Minibinder design against a Bacilli terminase

The target is a terminase from Bacilli, possibly a single domain of it.

Target sequence: MPKETRNVRKQRLKNDLTAQLKRDGKLQSYWNDLVNDYLTFWEIKEKLKIDIERNGAMVIIKNGSQVFRKRNDAVVEMPKISKRMTDILEVLDIKSTIPDGDDEDDDY

Starting binder sequence: SDEDEEEDRRVKRELLEILERKAKRDDDSLSSAFARLFASARTRAEMRQATRSLLRVAEKKDDPDSRELARIAREYLASN

A model of the two together, with the target as the first chain:
Amino acid sequence: MPKETRNVRKQRLKNDLTAQLKRDGKLQSYWNDLVNDYLTFWEIKEKLKIDIERNGAMVIIKNGSQVFRKRNDAVVEMPKISKRMTDILEVLDIKSTIPDGDDEDDDY
Amino acid sequence: SDEDEEEDRRVKRELLEILERKAKRDDDSLSSAFARLFASARTRAEMRQATRSLLRVAEKKDDPDSRELARIAREYLASN
């Protein structure tokens, strides 16, 4: 089977989170707002992972004739995004079935 | 009932005071999310649900504010 695209994985995650909210009776609109925030951070994290994979943890900066190295901004932002995602999952009380970073186990 | 509504308003106010203080002092997105959840709760069922979620998180932490949140949450859930 071909790997799922990012959009298909995002929709599956949304469906899983929304189904969990319904099973838990979490019907206030703010629960859904949290799910949407989580999915936004999830997508950002996926793009940051790709950036790091393609460009590496250090990048070359050219400014006129100057050349120097700096840490890839994606490396700096990744832990911040992960923390916000973890915080949202704790509020949602979602534990075992939600894959924060789990699709890296297979292959790329 | 009027008594239930008054109790829920009191508990919500007490929890929000702690949560909003923690969110501001510690720049804590977790406390901020809970504060908004409680602010939007309108029914006893919603209050119970938000309080259960808060208790599960607060129990894992050792800071004084988290211990107070857990205490209030346990008391509310035991009585309601």
């Amino acid at each position: 089977m071909p790997k799922e695209t990012r959009n298909v994985r995002k929709q599956r995650l949304k469906n899983d989170l929304t189904a969990q909210l319904k099973r838990d009776g979490k019907l206030q609109s703010y629960w859904n707002d949290l799910v949407n925030d989580y999915l936004t951070f999830w997508e950002i994290k996926e793009k940051l992972k790709i950036d790091i994979e393609r460009n590496g943890a250090m990048v070359i900066i050219k400014n006129g004739s100057q050349v120097f190295r700096k840490r890839n901004d994606a490396v700096v932002e990744m832990p911040k995004i992960s923390k916000r995602m973890t915080d949202i999952l704790e509020v949602l009380d979602i534990k075992s079935t939600i894959p924060d970073g789990d699709d890296e186990d297979d292959d790329y | 009932s009027d008594e239930d509504e008054e109790e829920d308003r009191r508990v919500k106010r007490e929890l929000l005071e702690i949560l909003e203080r923690k969110a501001k002092r510690d720049d804590d997105s977790l406390s901020s999310a809970f504060a908004r959840l409680f602010a939007s709760a309108r029914t006893r069922a919603e209050m119970r649900q938000a309080t259960r979620s808060l208790l599960r998180v607060a129990e894992k932490k050792d800071d004084p504010d988290s211990r107070e949140l857990a205490r209030i949450a346990r008391e509310y859930l035991a009585s309601n």

All structures here are computed, and every verdict on binding comes from a predicted score for the interface rather than a measurement.

Round 1. The starting design is the first reference, the best design so far against which a variant is judged. R56L replaces an arginine in binder helix 3 that lies against target D93 and forms a salt bridge with it. The mutation is predicted to impair binding, and the variant cannot be placed reliably on the target. Leucine has no charge to offer an aspartate, so the missing salt bridge is a likely cause. R56 stays.

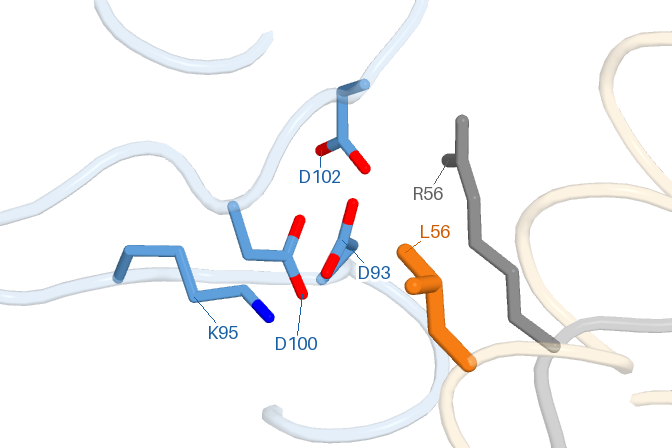
R56L near target D93 and K95, with the old side chain in gray, the new one in orange and target residues in blue. These views use one predicted model apiece and draw its polar contacts as dashes; only those that persist from model to model count as bonds in the text.

Round 2. K60L removes another positive charge from binder helix 3, this time at a lysine with no steady contact to the target. The predicted loss is large, and the binding mode becomes uncertain. The starting contacts do not explain this, though the lysine's charge may help near acidic target residues. The mutation is dropped.

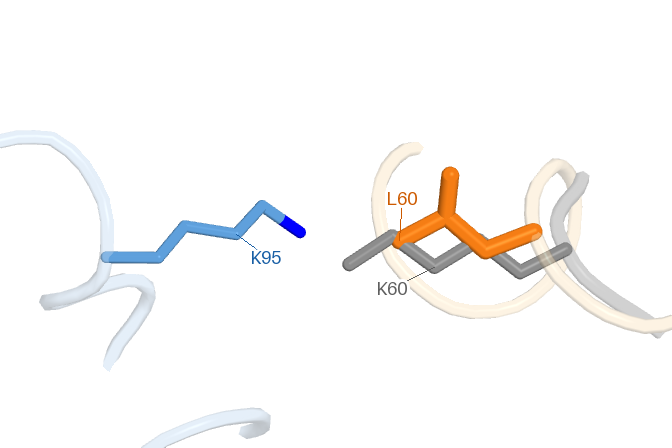
K60L, shown with target K95.

Round 3. Two mutations go into binder helix 3: E46D shortens a glutamate resting on target Q28, and V57F enlarges a valine resting on target E90. The pair ranks far worse and gives no dependable model of the complex. Aspartate may fall short of Q28, or the phenyl ring may crowd E90, but the effects cannot be separated. Neither is kept.

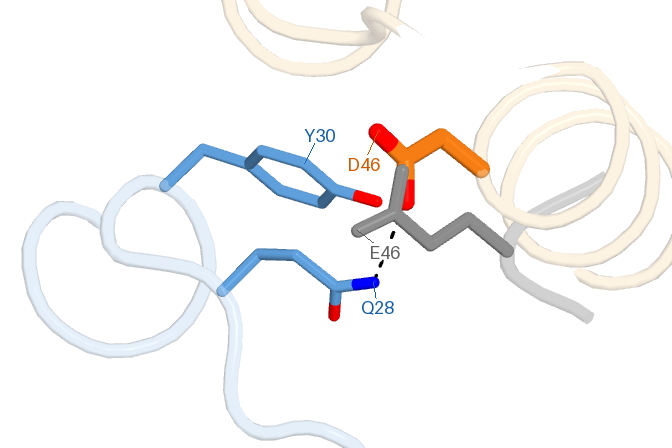
E46D beside target Q28 and Y30.

Round 4. R36I changes an arginine in binder helix 2 that packs against target Y30, while R56Y changes the partner of target D93. Together they are expected to reduce affinity sharply, and no well-defined pose emerges. Tyrosine, like leucine, cannot form the salt bridge to D93, which may account for part of the loss. Both are discarded.

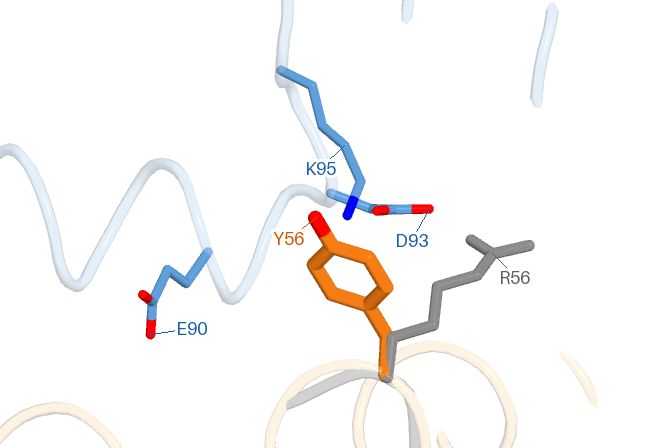
R56Y near target E90, D93 and K95, with the variant laid onto the earlier design's pose.

Round 5. R36Q and E46I neutralize the binder residues that lie against target Y30 and Q28, respectively. This variant is inferior by the score, with its position on the target unresolved. Isoleucine offers no polar group to the amide of Q28, a possible cost that cannot be told apart from the effect of R36Q. The starting design remains the reference.

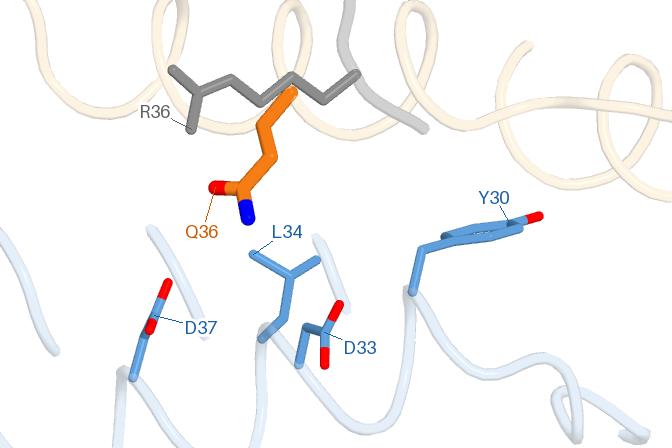
R36Q with target Y30, D33, L34 and D37.

Round 6. In binder helix 2, S29R replaces a serine hydrogen-bonded to target D87, and A33W replaces an alanine that only grazes target Y30, L34 and V91. Predicted binding is essentially unchanged. W33 spreads over target L34, R84, D87, I88 and V91, but R29 sits near the like charge of target R84. Elsewhere, binder Q49 loses its hydrogen bond to the backbone of target G25, and an unfavorable approach of binder D28 to target D87 disappears. Added packing and new repulsion may roughly cancel. The pair is not carried forward.

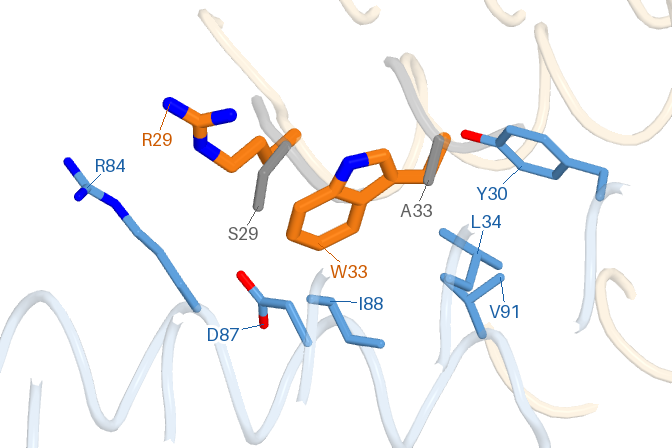
A33W and S29R among target Y30, L34, R84, D87, I88 and V91.

Round 7. A41V enlarges a binder loop alanine in marginal contact with target Q28. Q49W replaces a helix 3 glutamine that packs against target K26 and W31 and hydrogen-bonds to W31 and the backbone of target D24 and G25. The result is a large predicted loss, with no trustworthy placement. A bulky indole probably cannot reproduce the glutamine's hydrogen bonding, although A41V may contribute too. Both are set aside.

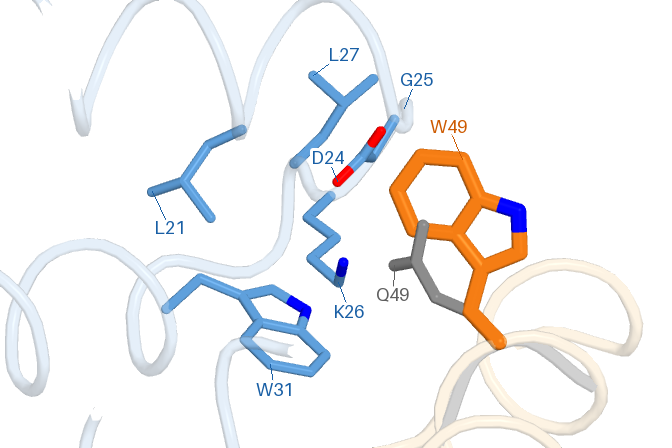
Q49W near target D24, G25, K26 and W31, with the variant laid onto the earlier design's pose.

Round 8. A33L, R36T and L37V alter binder helix 2, and E46Q alters helix 3. In the reference, A33 skims target Y30, L34 and V91, R36 lies on target Y30, L37 covers target Y30 and W31, and E46 meets target Q28. The combination ranks worse, and its docking is unclear. A short, branched valine may cover the two aromatic rings less well than leucine, but no single mutation can be blamed. None is retained.

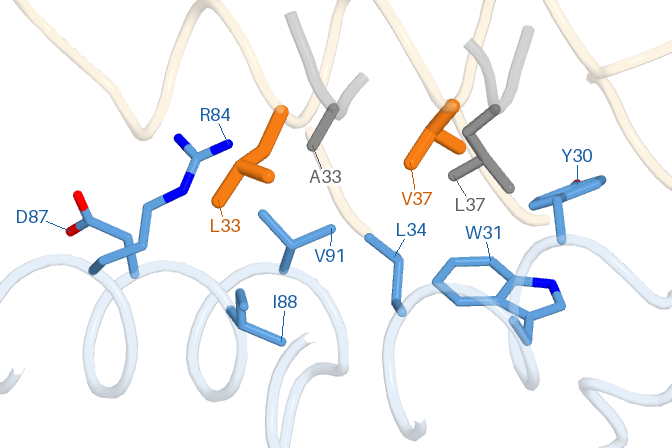
A33L and L37V with target Y30, W31, L34 and V91.

Round 9. A33R puts a long, charged side chain where the binder's alanine hardly reaches target Y30, L34 and V91. L37M makes the side chain against target Y30 and W31 unbranched and flexible. The pair is predicted to improve binding. R33 packs against target D33 and L34 and forms salt bridges with target D33 and D37, while M37 keeps the aromatic contacts.

The pose also shifts. Binder S40 trades its hydrogen bond to target Q28 for packing on target Y30, binder E46 now hydrogen-bonds to Q28, and binder S53 bonds to the backbone of target V91. Binder R36 eases off Y30, and binder D28 no longer crowds target D87. Charge pairing with the acidic patch is a plausible source of the gain, though neither mutation is tested alone. This design becomes the reference.

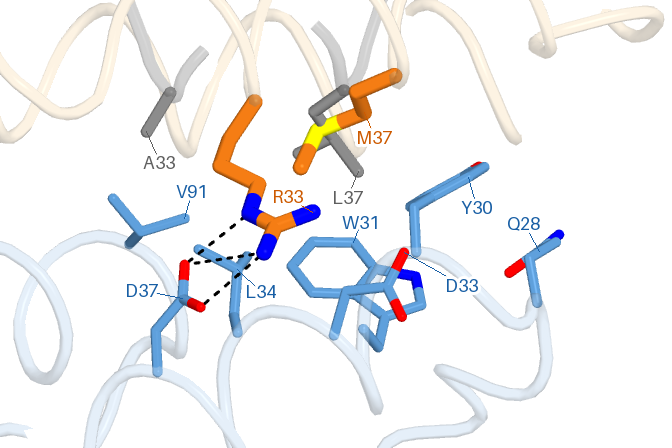
L37M and A33R with target Y30, W31, D33, L34 and D37.

Round 10. S53G removes the binder helix 3 side chain that touches target V91 and hydrogen-bonds to its backbone. The variant ranks about level with the reference. Glycine makes only a glancing contact with V91, while binder Q49 gains packing on target K26 and binder V57 on target D87. The serine's hydrogen bond seems dispensable, perhaps because these contacts compensate. The reference keeps S53.

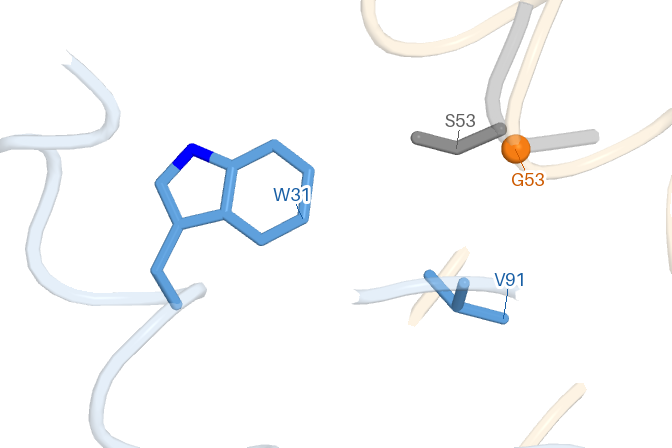
S53G beside target W31 and V91.

Round 11. R33E reverses the binder charge paired with target D33 and D37, and M37I changes the residue covering target Y30 and W31. With them come E46Q, at the hydrogen bond to target Q28, and Q49W, against target W31. Affinity is expected to fall steeply, and the model settles on no clear arrangement. A glutamate facing aspartates is a likely source of repulsion, although Q49W also appears in the loss of round 7. All four are rejected.

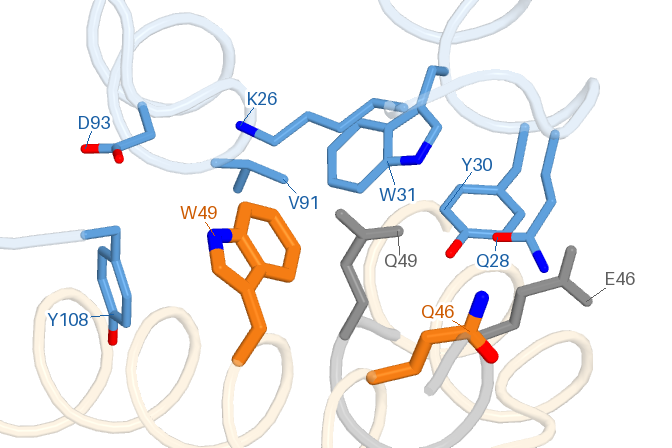
Q49W and E46Q with target K26, Q28, Y30 and W31.

Round 12. In binder helix 2, L30G removes a leucine lying on target D87 and V91, F34W enlarges a ring on target V91, and R36K changes a residue at the fringe of target Y30. In helix 3, R56A truncates an arginine that now bonds to the backbone of target E90 and V91 as well as pairing with target D93. The set is far inferior by the score and cannot be docked with confidence. Disturbing both the nonpolar cover of V91 and the arginine's polar contacts could explain this. The reference is unchanged.

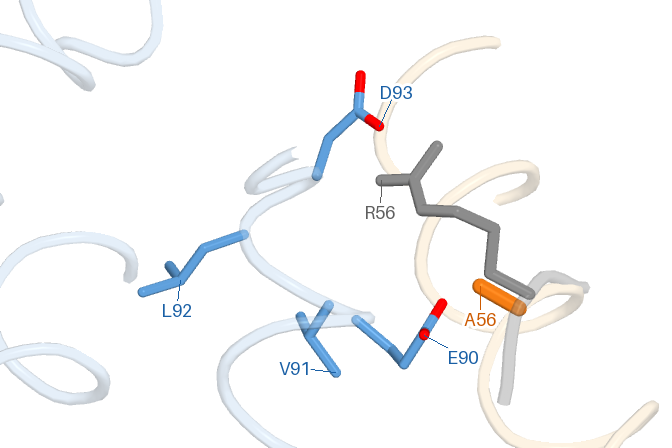
R56A near target E90, V91, L92 and D93, with the variant laid onto the earlier design's pose.

Round 13. E46Q neutralizes the binder glutamate hydrogen-bonded to target Q28, and S53G again removes the serine on target V91. No clear change in binding is predicted. Q46 packs against Q28 without the hydrogen bond, and G53 just brushes V91. Binder Q49 picks up target K26, while binder R56 loses its bond to the backbone of target E90. Since S53G alone is also neutral, position 46 appears not to need its charge. Neither mutation is adopted.

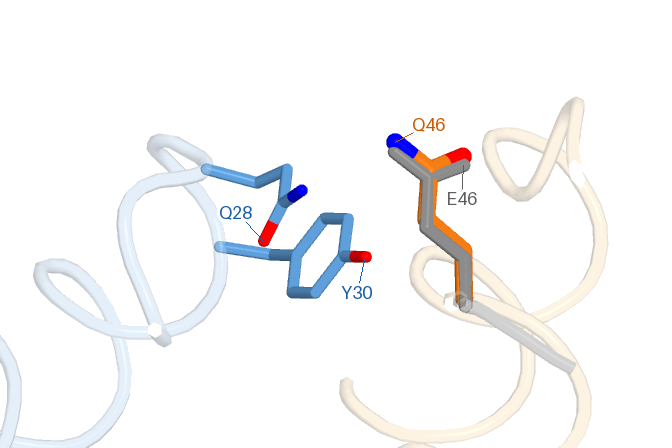
E46Q beside target Q28 and Y30.

Round 14. R36N shortens and neutralizes the binder helix 2 arginine that has only a faint contact with target Y30. The mutation is expected to enhance affinity. N36 lightly touches target Y30 and D33, so the contacts do not explain the gain. A long, mobile side chain may simply be of little use here in the shifted pose. With no other mutation present, the credit goes to R36N, which joins the reference.

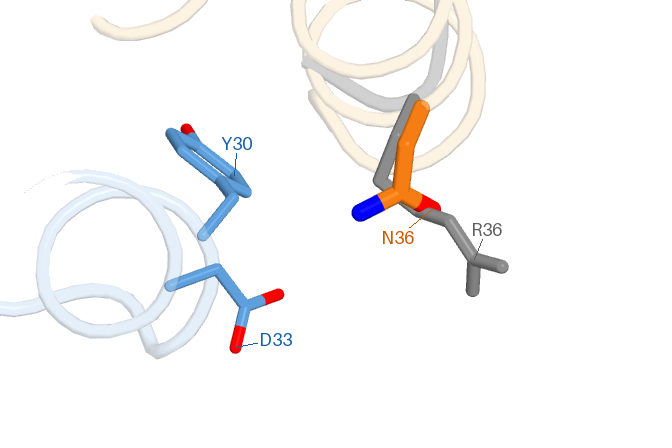
R36N with target Y30 and D33.

Round 15. Q49N shortens the binder glutamine on target W31, and R56M replaces the arginine that engages target D93 and the backbone of target E90 and V91. The variant ranks much worse, leaving its pose in doubt. Methionine keeps much of arginine's length but lacks its charge and hydrogen-bond donors, which fits the earlier losses at this position. The shorter reach of N49 may add to the cost. Both are dropped.

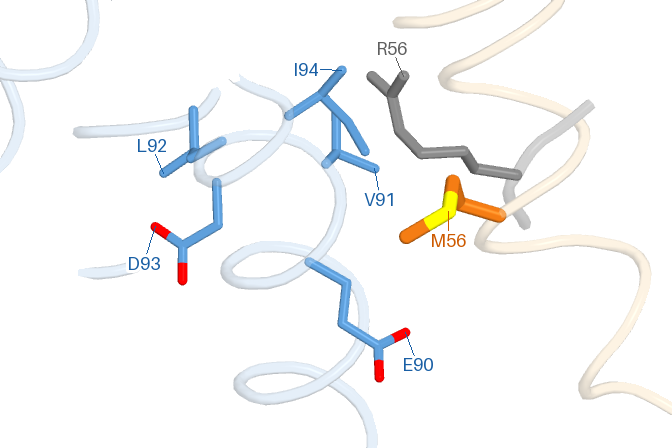
R56M with target E90, V91, L92, D93 and I94.

Round 16. R33V replaces the binder arginine paired with target D33 and D37. Three helix 3 residues also become asparagine: Q49N on target W31, S53N on target V91, and R56N on target D93 and the neighboring backbone. The set is predicted to impair binding severely, and no reliable complex results. Neither valine nor asparagine can form salt bridges, so losing both arginines is a likely factor. None of these is carried forward.

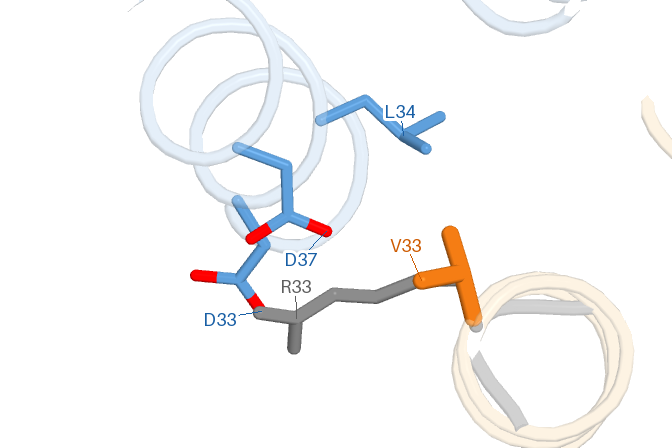
R33V near target D33, L34 and D37, with the variant laid onto the earlier design's pose.

Round 17. Q49E adds a negative charge to the binder residue on target W31. K60W replaces a lysine that, in the current reference, forms a salt bridge with target E90. A large loss is predicted. E49 keeps its packing on W31 and gains a salt bridge with target K26, whereas W60 finds no lasting contact. A new charge pair evidently does not guarantee a better rank. The large loss with K60L alone makes the missing lysine a suspect, though Q49E is not cleared. Both are discarded.

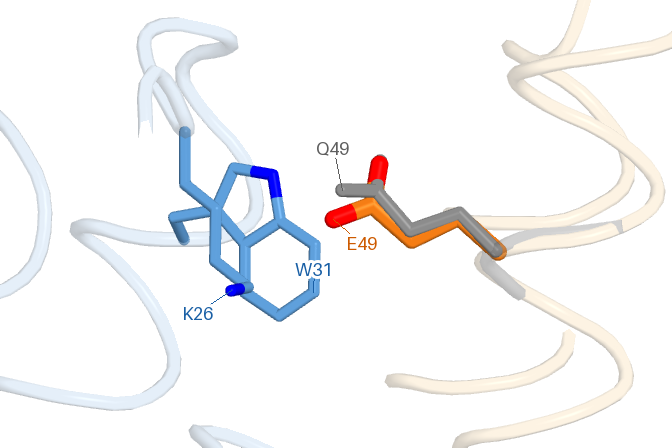
Q49E with target K26 and W31, with the old binder laid onto the new pose.

Round 18. R13E in binder helix 1 and A50I in helix 3 change residues with no steady target contact. They come with S40Q, at the helix 2 serine lying on target Y30, and S53G, at the serine bonded to target V91. This combination is superior by the score. Q40 keeps the contact with Y30 and I50 adds to it, while E13 remains out of contact and G53 only grazes V91. Binder M37 gains packing on target L34, binder R56 packs on target E90, and binder Q49 hydrogen-bonds to the backbone of target G25. Fuller burial of the tyrosine ring is a reasonable explanation, though only S53G has been tested alone, with no clear effect. All four enter the reference.

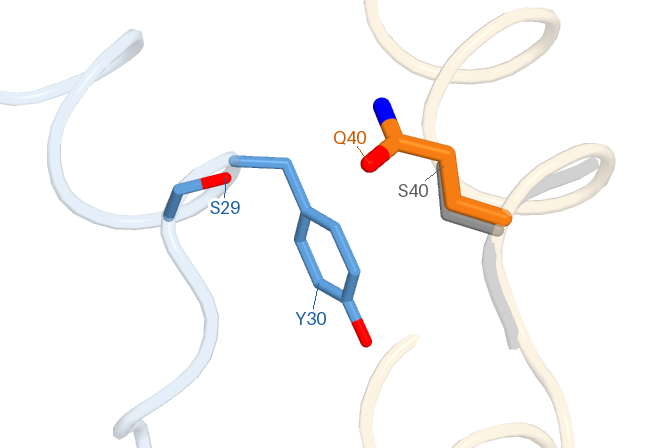
S40Q beside target S29 and Y30.

Round 19. D27N neutralizes a binder loop aspartate that has no persistent contact with the target. Predicted affinity stays about the same. N27 is likewise out of contact, although binder V57 gains packing on target D87 and binder K61 is no longer close to the like charge of target K83. This position seems too peripheral to matter much, and the mutation is not kept.

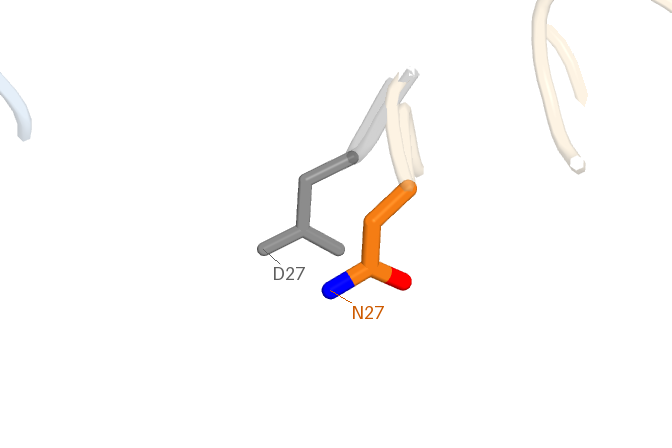
D27N, with no target residue close enough to be drawn.

The best design is the one from round 18, carrying R13E, A33R, R36N, L37M, S40Q, A50I and S53G. It ranks far better than the start, and its predicted interface is confident.

Final binder sequence: SDEDEEEDRRVKEELLEILERKAKRDDDSLSSRFANMFAQARTRAEMRQITRGLLRVAEKKDDPDSRELARIAREYLASN

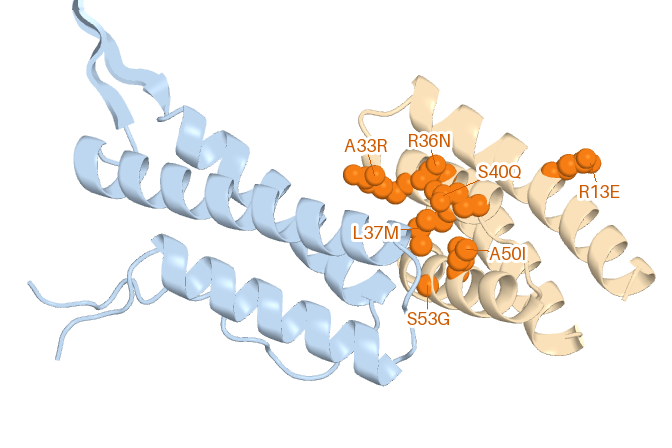
The final complex, with the target in pale blue, the binder in pale orange and side chains that differ from the start as orange spheres.

Against this target, the predictions favor a nonpolar center flanked by positive charges, presented mainly by binder helices 2 and 3. In the center, binder M37 covers target Y30, W31 and L34, with binder Q40 and I50 also against Y30. Binder L30, F34 and V57 surround target V91. Around them, long basic side chains meet the target's acids: binder R33 pairs with D33 and D37, R56 with D93, K60 with E90, and K61 with D87. The support from single mutations is strongest for keeping R56 and K60.

At the polar edge, the models favor glutamine at binder position 49, which reaches the backbone of target D24 and G25 and packs on target K26 and W31. Binder position 46 accepts glutamate or glutamine against target Q28, and binder S29 hydrogen-bonds to target R84. Asparagine is preferred to arginine at binder position 36, and position 53 tolerates either serine or glycine.

The predictions argue against removing the positive charge at binder position 56 or 60. Less firmly, because these mutations come only in combinations, they disfavor replacing R33 with an acidic or small nonpolar residue, putting valine or isoleucine at position 37, and replacing Q49 with tryptophan, asparagine or glutamate.